User: Which surface of the target, an RNA-binding S4 domain-containing protein from Bacillota, does this nanobody cover? These are the starting sequences, numbered straight along each chain.
Target sequence: MEKITISTPYIKLDQLLKWSGIVTDGSDAKILIQEGFVLVDDVQELRRGRKCYPDMVVTVKTPQDLKQLIVAKE
Starting nanobody sequence: QVQLQESGGGLVQAGGSLRLSCAVSGSVSSFNWLDWYRQAPGKQRELVASLSSLGSAFYADSVKGRFTITRDNAKNTVYLQMNSLKPEDTAVYYCHAISSRRGGRNRFDVYWGQGTQVTVSS

Structure prediction before any mutation:
């Protein structure tokens, strides 16, 4: 599980996927989210603008791997 | 309790086609992701195709345009249609499924089939 540290109160889900390096641009993040390859706290999330707060866990199914991210504050 | 059983493997000439089936003892619609993996001798197991609960799919670059993952909810079966087969596609193919567990953060039930051999001769 990879820890993603943010200095803001939250990060939007599509920004989180880009910031973590899972995707290189926001359109790829949108596609993964809206096509059903992303979970937030183990629940399918289809909204690219979902606010992700510290301690939330995001799971992503990618072509290479199943990746889990935990959001943390500085 | 959930079991996955692959079938449809075999020997095929290069350029040929095969369809793999994966029978699911539970409901195929209850999983977050349904996948096919493969493992060639001496190599790491690799993802071939993944199917979301919404019916969207992605594929490994090496099989894109040649392989198609589908499911039949009424038959509780996942399929992998493999066209234009190459010797490099020779591997044991595994059906794979993931469901998230209610009430348990970051917990998943992961299921593997036993595998079916696909051999592509030149």
């Amino acid at each position: 599980m990879e820890k993603i540290t943010i200095s803001t109160p939250y990060i939007k889900l599509d920004q989180l996927l880009k910031w973590s390096g899972i995707v290189t641009d926001g359109s790829d993040a949108k596609i993964l989210i809206q096509e059903g390859f992303v979970l937030v706290d183990d629940v399918q999330e289809l909204r690219r603008g979902r606010k992700c707060y510290p301690d939330m866990v995001v799971t992503v199914k990618t072509p290479q791997d199943l990746k889990q991210l935990i959001v943390a504050k500085e | 309790q959930v079991q996955l059983q692959e079938s449809g493997g075999g020997l095929v000439q290069a350029g040929g086609s095969l369809r793999l089936s994966c029978a699911v003892s539970g409901s195929v619609s209850s999983f977050n992701w349904l996948d096919w993996y493969r493992q060639a001798p001496g190599k790491q197991r690799e993802l071939v195709a993944s199917l979301s609960s919404l019916g969207s799919a992605f594929y490994a670059d090496s099989v894109k345009g040649r392989f198609t993952i589908t499911r039949d909810n009424a038959k509780n079966t996942v399929y992998l249609q493999m066209n234009s087969l190459k010797p490099e596609d020779t591997a044991v193919y595994y059906c794979h499924a993931i469901s998230s567990r209610r009430g348990g953060r970051n917990r998943f039930d992961v299921y593997w089939g036993q595998g079916t051999q696909v051999t592509v001769s030149s």

Model: It covers a patch with a greasy middle and charged edges. The target's Phe37, Leu39 and Leu66 form much of the middle, beside Lys61 and Thr59. Glu35 lies at one edge, with Pro63 nearby, and a loop holding Asp41 and Asp42 lies at another. In the starting model, the binder's Trp33 reaches into the middle, its Asp35 forms a salt bridge with Lys61, and its Ser52 hydrogen-bonds to the backbone of Glu35. The structures and the binding effects discussed here are all computed; none has been measured in a laboratory.

User: The starting design is the first reference. Round 1 changes serine 50 to arginine and phenylalanine 58 to methionine, both in CDR2. What happens?

Model: The pair is predicted to weaken binding greatly, so the reference stays. Ser50 only grazes the target's Phe37 and Lys61, while Phe58 packs against Phe37, Lys61, Thr62 and Pro63. With both changes, the binder's placement is too uncertain to read new contacts. Arginine is much larger than serine and may not fit at 50, but the pair leaves the cause open.

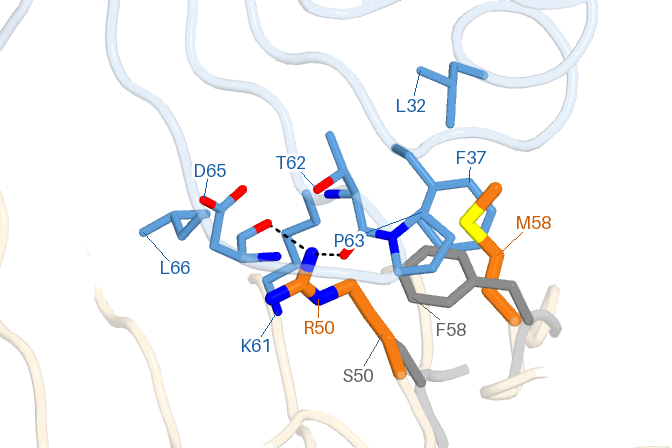
Serine 50 to arginine and phenylalanine 58 to methionine, near target residues Phe37, Lys61 and Pro63, with the old side chains gray, the new ones orange and the target's residues blue. The close-ups each come from a single predicted structure, whose polar contacts are dashed; the description keeps to bonds found in a majority of the models.

User: Round 2 changes tryptophan 33 in CDR1 to phenylalanine and serine 100 in CDR3 to histidine. How does it compare?

Model: It is predicted to weaken binding, and the reference is kept. Trp33 hydrogen-bonds to the backbone of the target's Gly36 and packs on Phe37, Leu39, Thr59, Lys61 and Leu66. Phe33 keeps only Phe37, Lys61 and Leu66. A likely reason is that phenylalanine is smaller and has no hydrogen-bonding group. His100 still bonds to Asp42, though no longer to its backbone, so it may contribute too.

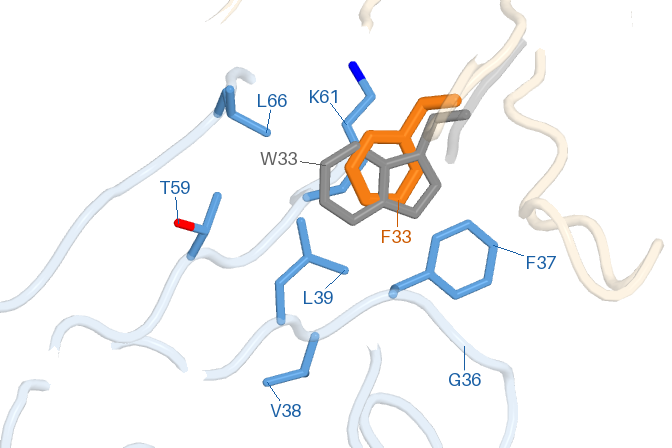
Tryptophan 33 to phenylalanine, among target residues Gly36, Phe37, Leu39, Thr59, Lys61 and Leu66.

User: Round 3 stays in CDR3, with isoleucine 98 to valine and serine 100 to glycine. What is the effect?

Model: Again the change is predicted to weaken binding, and the reference does not move. Ile98 makes slight contact with the target's Lys61 and Leu66; Val98 keeps only a light touch on Leu66. Ser100 loses its hydrogen bond to the backbone of Asp42, plausibly because glycine has no side chain to make one. The binder's Arg105 also loses its bond to the backbone of Asp55, so several losses overlap.

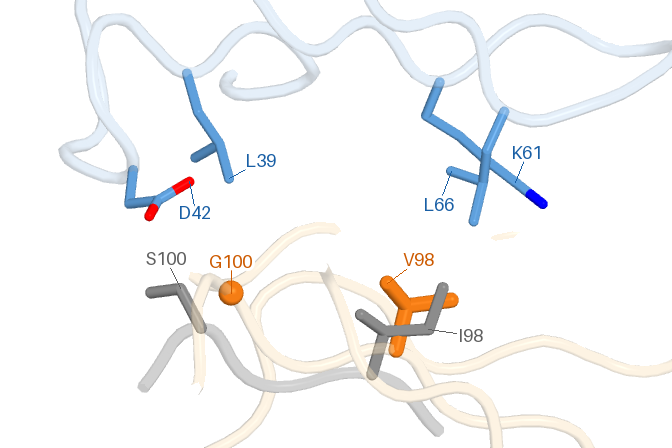
Isoleucine 98 to valine and serine 100 to glycine, near target residues Leu39, Asp42, Lys61 and Leu66.

User: Round 4 returns to CDR2: serine 50 to aspartate, and serine 56, which packs on the target's Glu35 and Phe37, to phenylalanine. And the outcome?

Model: Binding is predicted to weaken greatly, leaving the reference as it was. No reliable contacts can be read for either new residue. Arg50 and Asp50 carry opposite charges, yet both appear in losing pairs. Size is therefore a more consistent suspect than charge at 50, although Phe56 could be responsible here.

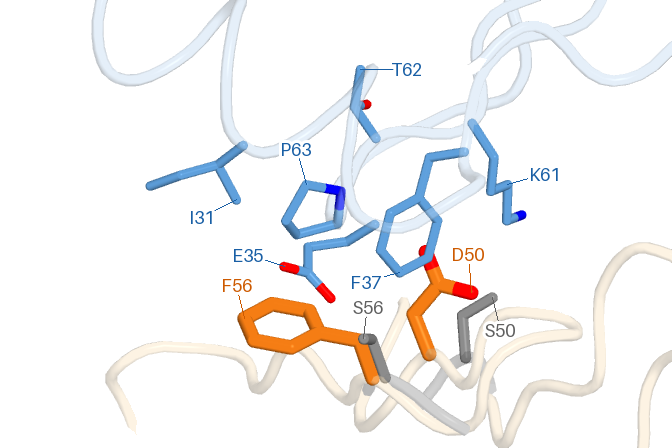
Serine 50 to aspartate and serine 56 to phenylalanine, near target residues Glu35, Phe37, Lys61 and Pro63.

User: Round 5 takes two residues with little contact: leucine 51 in CDR2 to proline and histidine 96 in CDR3 to phenylalanine. Does that matter?

Model: Yes, it is predicted to weaken binding by a large margin, and the reference remains. Leu51 only brushes the target's Phe37, and His96 has no steady contact, so lost contacts explain little. Proline restricts the backbone and may disturb the loop's shape. That is an inference, and the effect of Phe96 cannot be separated from it.

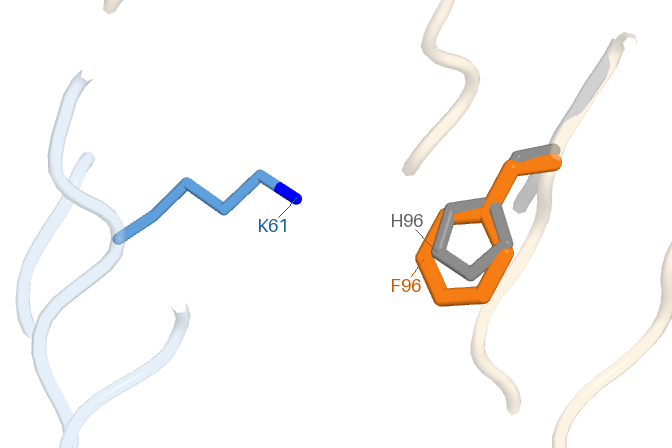
Histidine 96 to phenylalanine, laid onto the earlier design's pose, with target residue Lys61.

User: Round 6 changes two CDR3 arginines: arginine 105 to glycine and arginine 107 to methionine. What follows?

Model: This pair is also predicted to weaken binding greatly, so neither change is carried forward. Arg105 hydrogen-bonds to the backbone of the target's Asp55, whereas Arg107 has no lasting contact. The new complex is not modelled clearly enough to compare. Both changes remove positive charge near an acidic part of the target, which may hurt, but the two effects are not isolated.

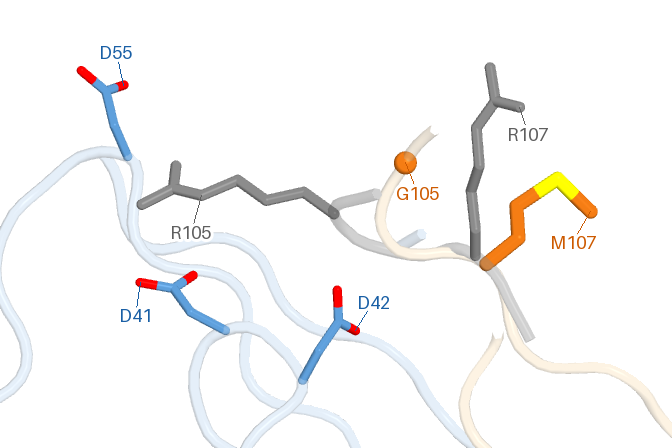
Arginine 105 to glycine and arginine 107 to methionine, near target residues Asp41, Asp42 and Asp55.

User: Round 7 changes leucine 54 to isoleucine and phenylalanine 58 to methionine, both in CDR2. Where does that land?

Model: It is predicted to strengthen binding, and both changes enter the reference. Ile54 packs on the target's Glu35 and Leu46, just as Leu54 does. Met58 keeps Phe37, Thr62 and Pro63 but gives up Lys61. These contacts do not explain the gain. They do show that a flexible, greasy methionine can hold most of phenylalanine's place, even though it was also present in the losing pair of round 1.

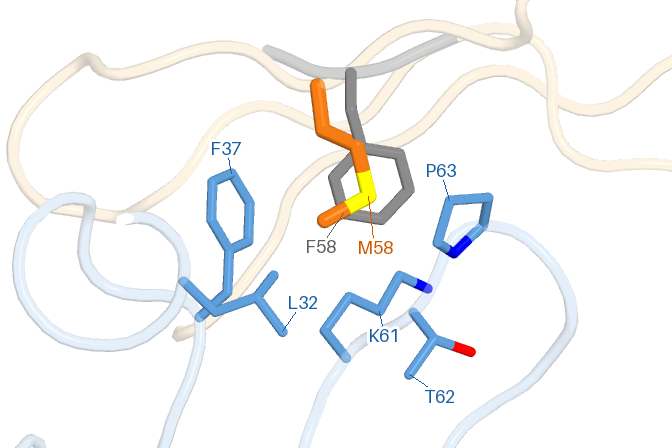
Phenylalanine 58 to methionine, near target residues Phe37, Lys61, Thr62 and Pro63.

User: On that new reference, round 8 changes serine 50 to asparagine and asparagine 106 in CDR3 to arginine. How does it fare?

Model: Badly: it is predicted to weaken binding greatly, and the reference holds. Asn106 packs on the target's Met1 and Val57 and hydrogen-bonds to Gln68, but the altered complex gives no dependable view of Arg106. The long, charged arginine may suit that spot poorly. Asn50 is another larger residue at 50, so blame cannot be assigned.

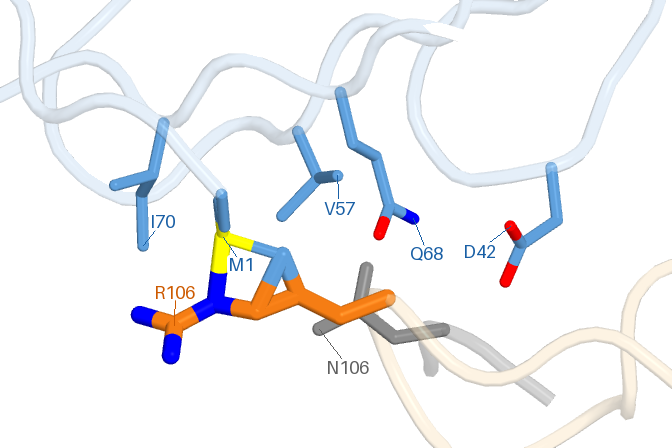
Asparagine 106 to arginine, near target residues Met1, Asp42, Val57 and Gln68.

User: Round 9 changes methionine 58 to arginine and arginine 105 to serine. What do the predictions show?

Model: They show weaker binding, so the reference is unchanged. Arg58 gains a salt bridge with the target's Glu35 and still packs on Phe37, but it loses Thr62 and Pro63. Ser105 loses the side-chain bond to the backbone of Asp55, while its own backbone bonds to Asp42. The new salt bridge apparently does not repay these losses, though either change could be the main cause.

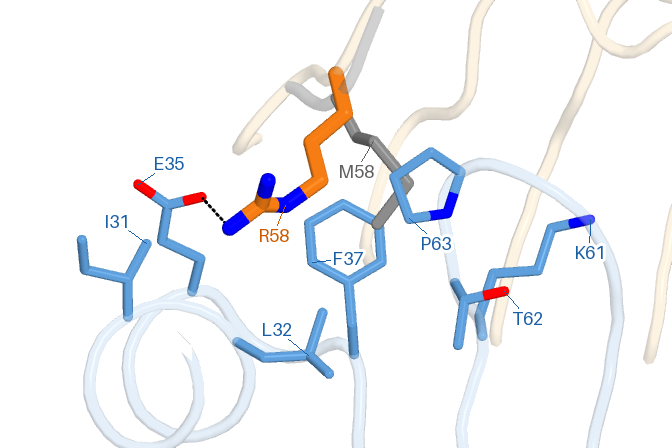
Methionine 58 to arginine, near target residues Glu35, Phe37, Thr62 and Pro63.

User: Round 10 changes serine 52 in CDR2 to tyrosine and serine 100 in CDR3 to alanine. What is the result?

Model: A large predicted weakening of binding, with the reference retained. Ser52 hydrogen-bonds to the backbone of the target's Glu35 and packs on Gly36 and Phe37. Ser100 bonds to the backbone of Asp42. Tyrosine may be too bulky for the first site, and alanine cannot make the second bond with its side chain. The new placement is unclear, so their shares stay unknown.

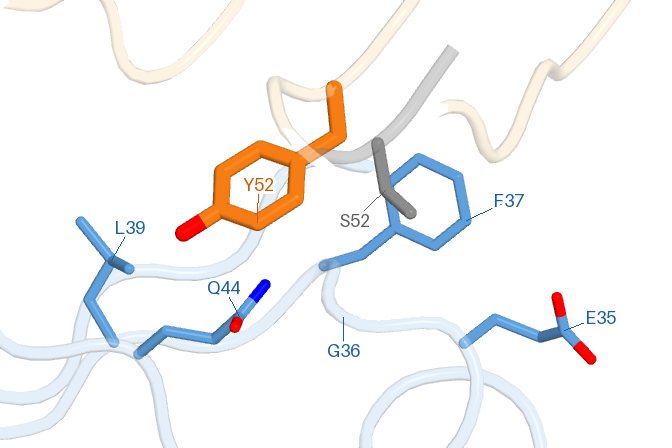
Serine 52 to tyrosine, near target residues Glu35, Gly36, Phe37 and Gln44.

User: Round 11 changes tryptophan 33 to glutamate and arginine 105 to asparagine. And here?

Model: Binding is predicted to weaken greatly, and the reference stands. Trp33 sits against the target's Phe37, Leu39, Lys61 and Leu66 and bonds to the backbone of Gly36. Glutamate is charged and lacks an aromatic ring, so it probably suits this greasy site poorly. Asn105 may add to the loss, and the model is too uncertain to show what replaces the old contacts.

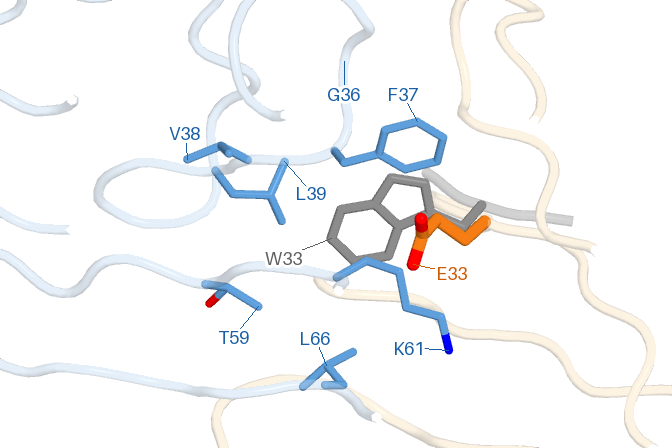
Tryptophan 33 to glutamate, among target residues Gly36, Phe37, Leu39, Lys61 and Leu66.

User: Round 12 changes serine 53 to arginine and serine 56 to glycine, both in CDR2. What does this pair do?

Model: It is predicted to strengthen binding, and both changes join the reference. Yet the contacts look thinner: Ser53 had a hydrogen bond to the target's Gln44, which Arg53 merely grazes, and Gly56 touches Glu35 and Phe37 only lightly. The contacts leave the gain unexplained, and the pair does not reveal which change matters.

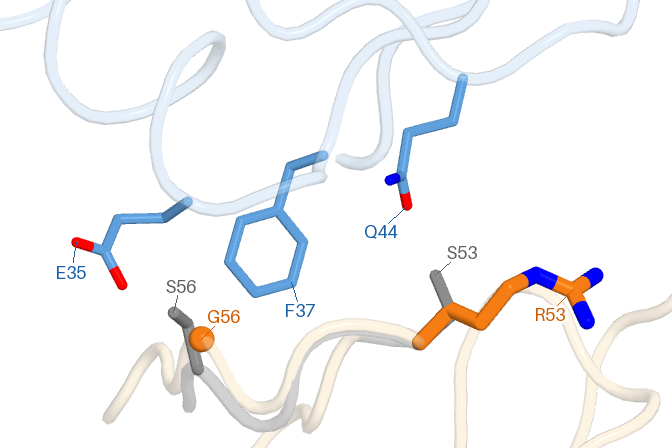
Serine 53 to arginine and serine 56 to glycine, near target residues Glu35, Phe37 and Gln44.

User: Round 13 changes isoleucine 54 back to leucine and glycine 56 to threonine. Where does that leave binding?

Model: Much weaker, according to the predictions, so Ile54 and Gly56 stay in the reference. Leu54 keeps the target's Glu35 and Leu46 but loses Gly36. Thr56 actually packs better on Glu35. The one lost contact seems too small to account for such a drop, and the cause remains open.

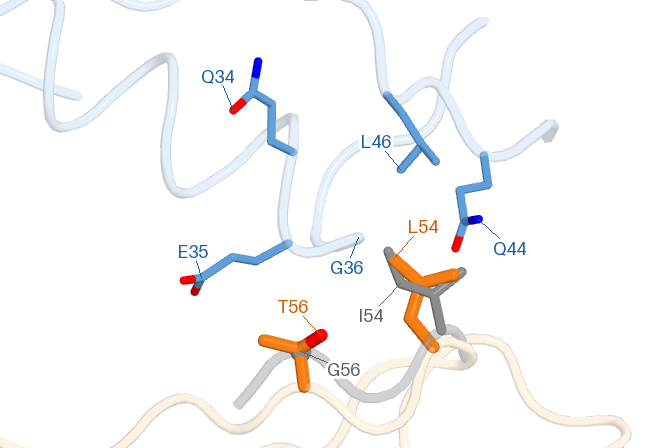
Isoleucine 54 to leucine and glycine 56 to threonine, near target residues Glu35, Gly36 and Leu46.

User: Round 14 changes serine 100 to asparagine and glycine 104 to alanine, both in CDR3. What changes?

Model: Binding is predicted to strengthen, and the reference takes on both. In the preceding reference, Ser100 only skims the target's Asp42; Asn100 hydrogen-bonds to its backbone. Asparagine's polar side chain offers a plausible reason for the gain. Ala104 touches Asp42 as lightly as Gly104 did, but its contribution is not ruled out.

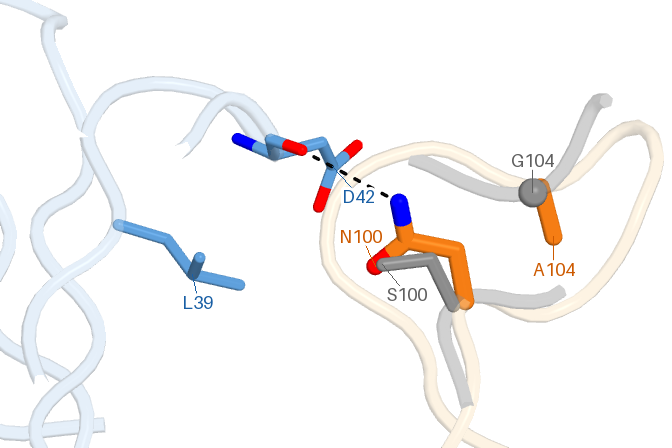
Serine 100 to asparagine and glycine 104 to alanine, near target residues Leu39 and Asp42.

User: Round 15 changes serine 52 to leucine and isoleucine 98 to valine. What is predicted?

Model: This is predicted to weaken binding greatly, and the reference is not replaced. Leucine cannot reproduce Ser52's side-chain hydrogen bond to the backbone of the target's Glu35, a likely part of the problem. Ile98 now packs on Lys61 and Leu66, and the smaller valine may fill that space less well. No trustworthy new contacts are available to divide the loss.

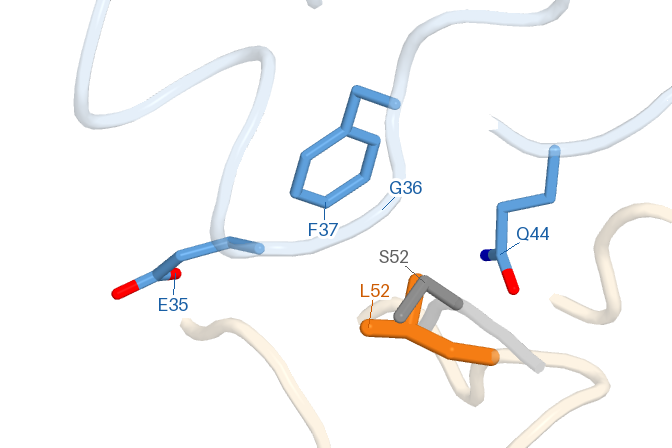
Serine 52 to leucine, near target residues Glu35, Gly36, Phe37 and Gln44.

User: Round 16 changes glycine 56 back to serine and arginine 107 to lysine. Does the balance shift?

Model: Hardly: binding is predicted to stay about the same, and the reference is left alone. Ser56 packs on the target's Glu35, and Lys107 keeps the faint contact with Asp42, perhaps because it retains the positive charge. Elsewhere, Met58 regains Lys61, while Ile54 loses Gly36. Such small exchanges fit an even result.

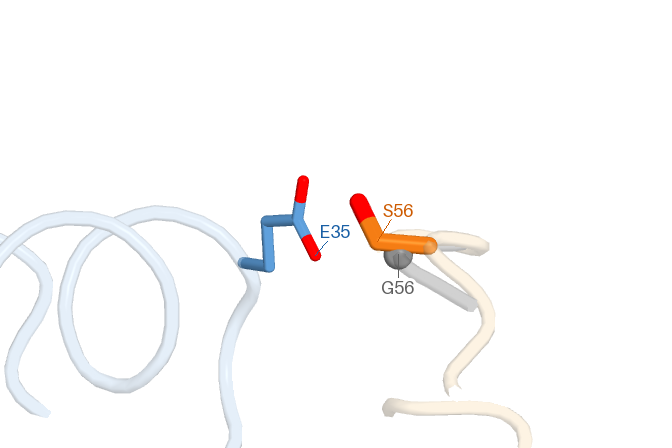
Glycine 56 to serine, near target residue Glu35.

User: Round 17 changes glycine 56 to phenylalanine and phenylalanine 108 in CDR3 to tryptophan. How does that compare?

Model: It is predicted to weaken binding greatly, so the reference survives. Trp108 keeps the target's Thr59 and Leu66 and gains Gln68, but loses Leu39. Phe56 packs on Glu35, and the binder's Ile98 lets go of Lys61. The larger tryptophan may fit less well than phenylalanine, though bulky Phe56 is an equally possible culprit.

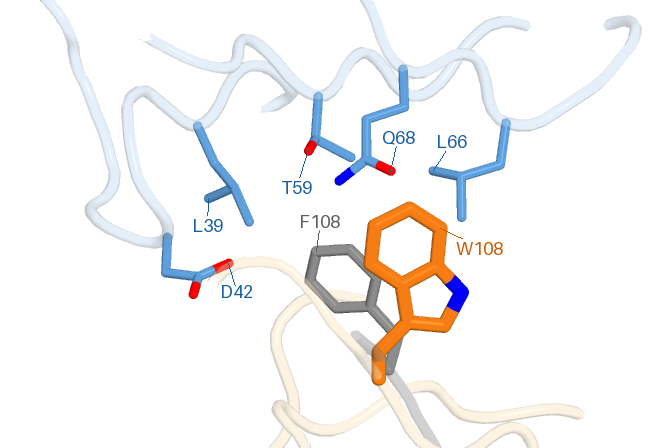
Phenylalanine 108 to tryptophan, near target residues Leu39, Thr59, Leu66 and Gln68.

User: Which design is the overall best?

Model: It is the reference from round 14, carrying Arg53, Ile54, Gly56, Met58, Asn100 and Ala104. Compared with the start, it is predicted to strengthen binding by a large margin.
Final nanobody sequence: QVQLQESGGGLVQAGGSLRLSCAVSGSVSSFNWLDWYRQAPGKQRELVASLSRIGGAMYADSVKGRFTITRDNAKNTVYLQMNSLKPEDTAVYYCHAISNRRGARNRFDVYWGQGTQVTVSS

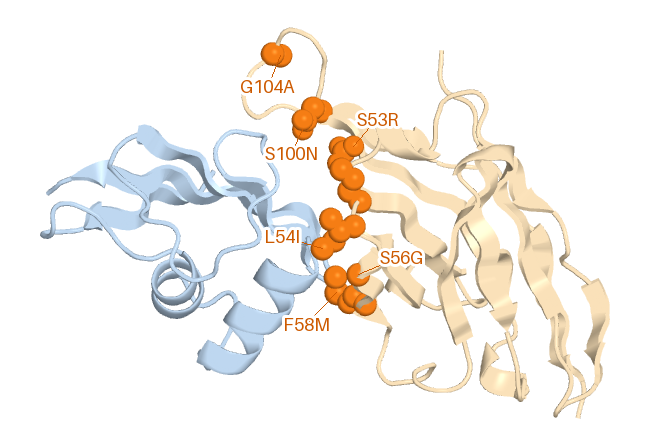
The whole final complex, with the target pale blue, the binder pale orange and the side chains that differ from the start as orange spheres.

User: What does this target want from a binder?

Model: The predictions favor a large aromatic at 33, where tryptophan covers the target's greasy middle and bonds to Gly36; phenylalanine and glutamate both appear in weaker pairs. Phe108 and Ile98 support that middle, and Asp35 pairs with Lys61. At 52, a small serine able to bond to Glu35's backbone is favored over tyrosine or leucine.

At 100, the predictions favor a compact polar side chain that reaches Asp42's backbone, with asparagine in the best design. Isoleucine at 54 and greasy methionine at 58 also belong to it, though their separate effects are unproven. Position 56 seems to tolerate glycine or serine; threonine and phenylalanine occur only in losing pairs.

It looks wise to avoid larger residues at 50, proline at 51 and arginine at 106, with the caution that each was tried only alongside another change. Keeping Arg105 is also favored, less firmly, since its bond to Asp55 is not among the final model's main contacts. More contacts alone are a poor guide: Arg58 gains a salt bridge in a weaker pair, while Arg53 and Gly56 lose contacts in a stronger one.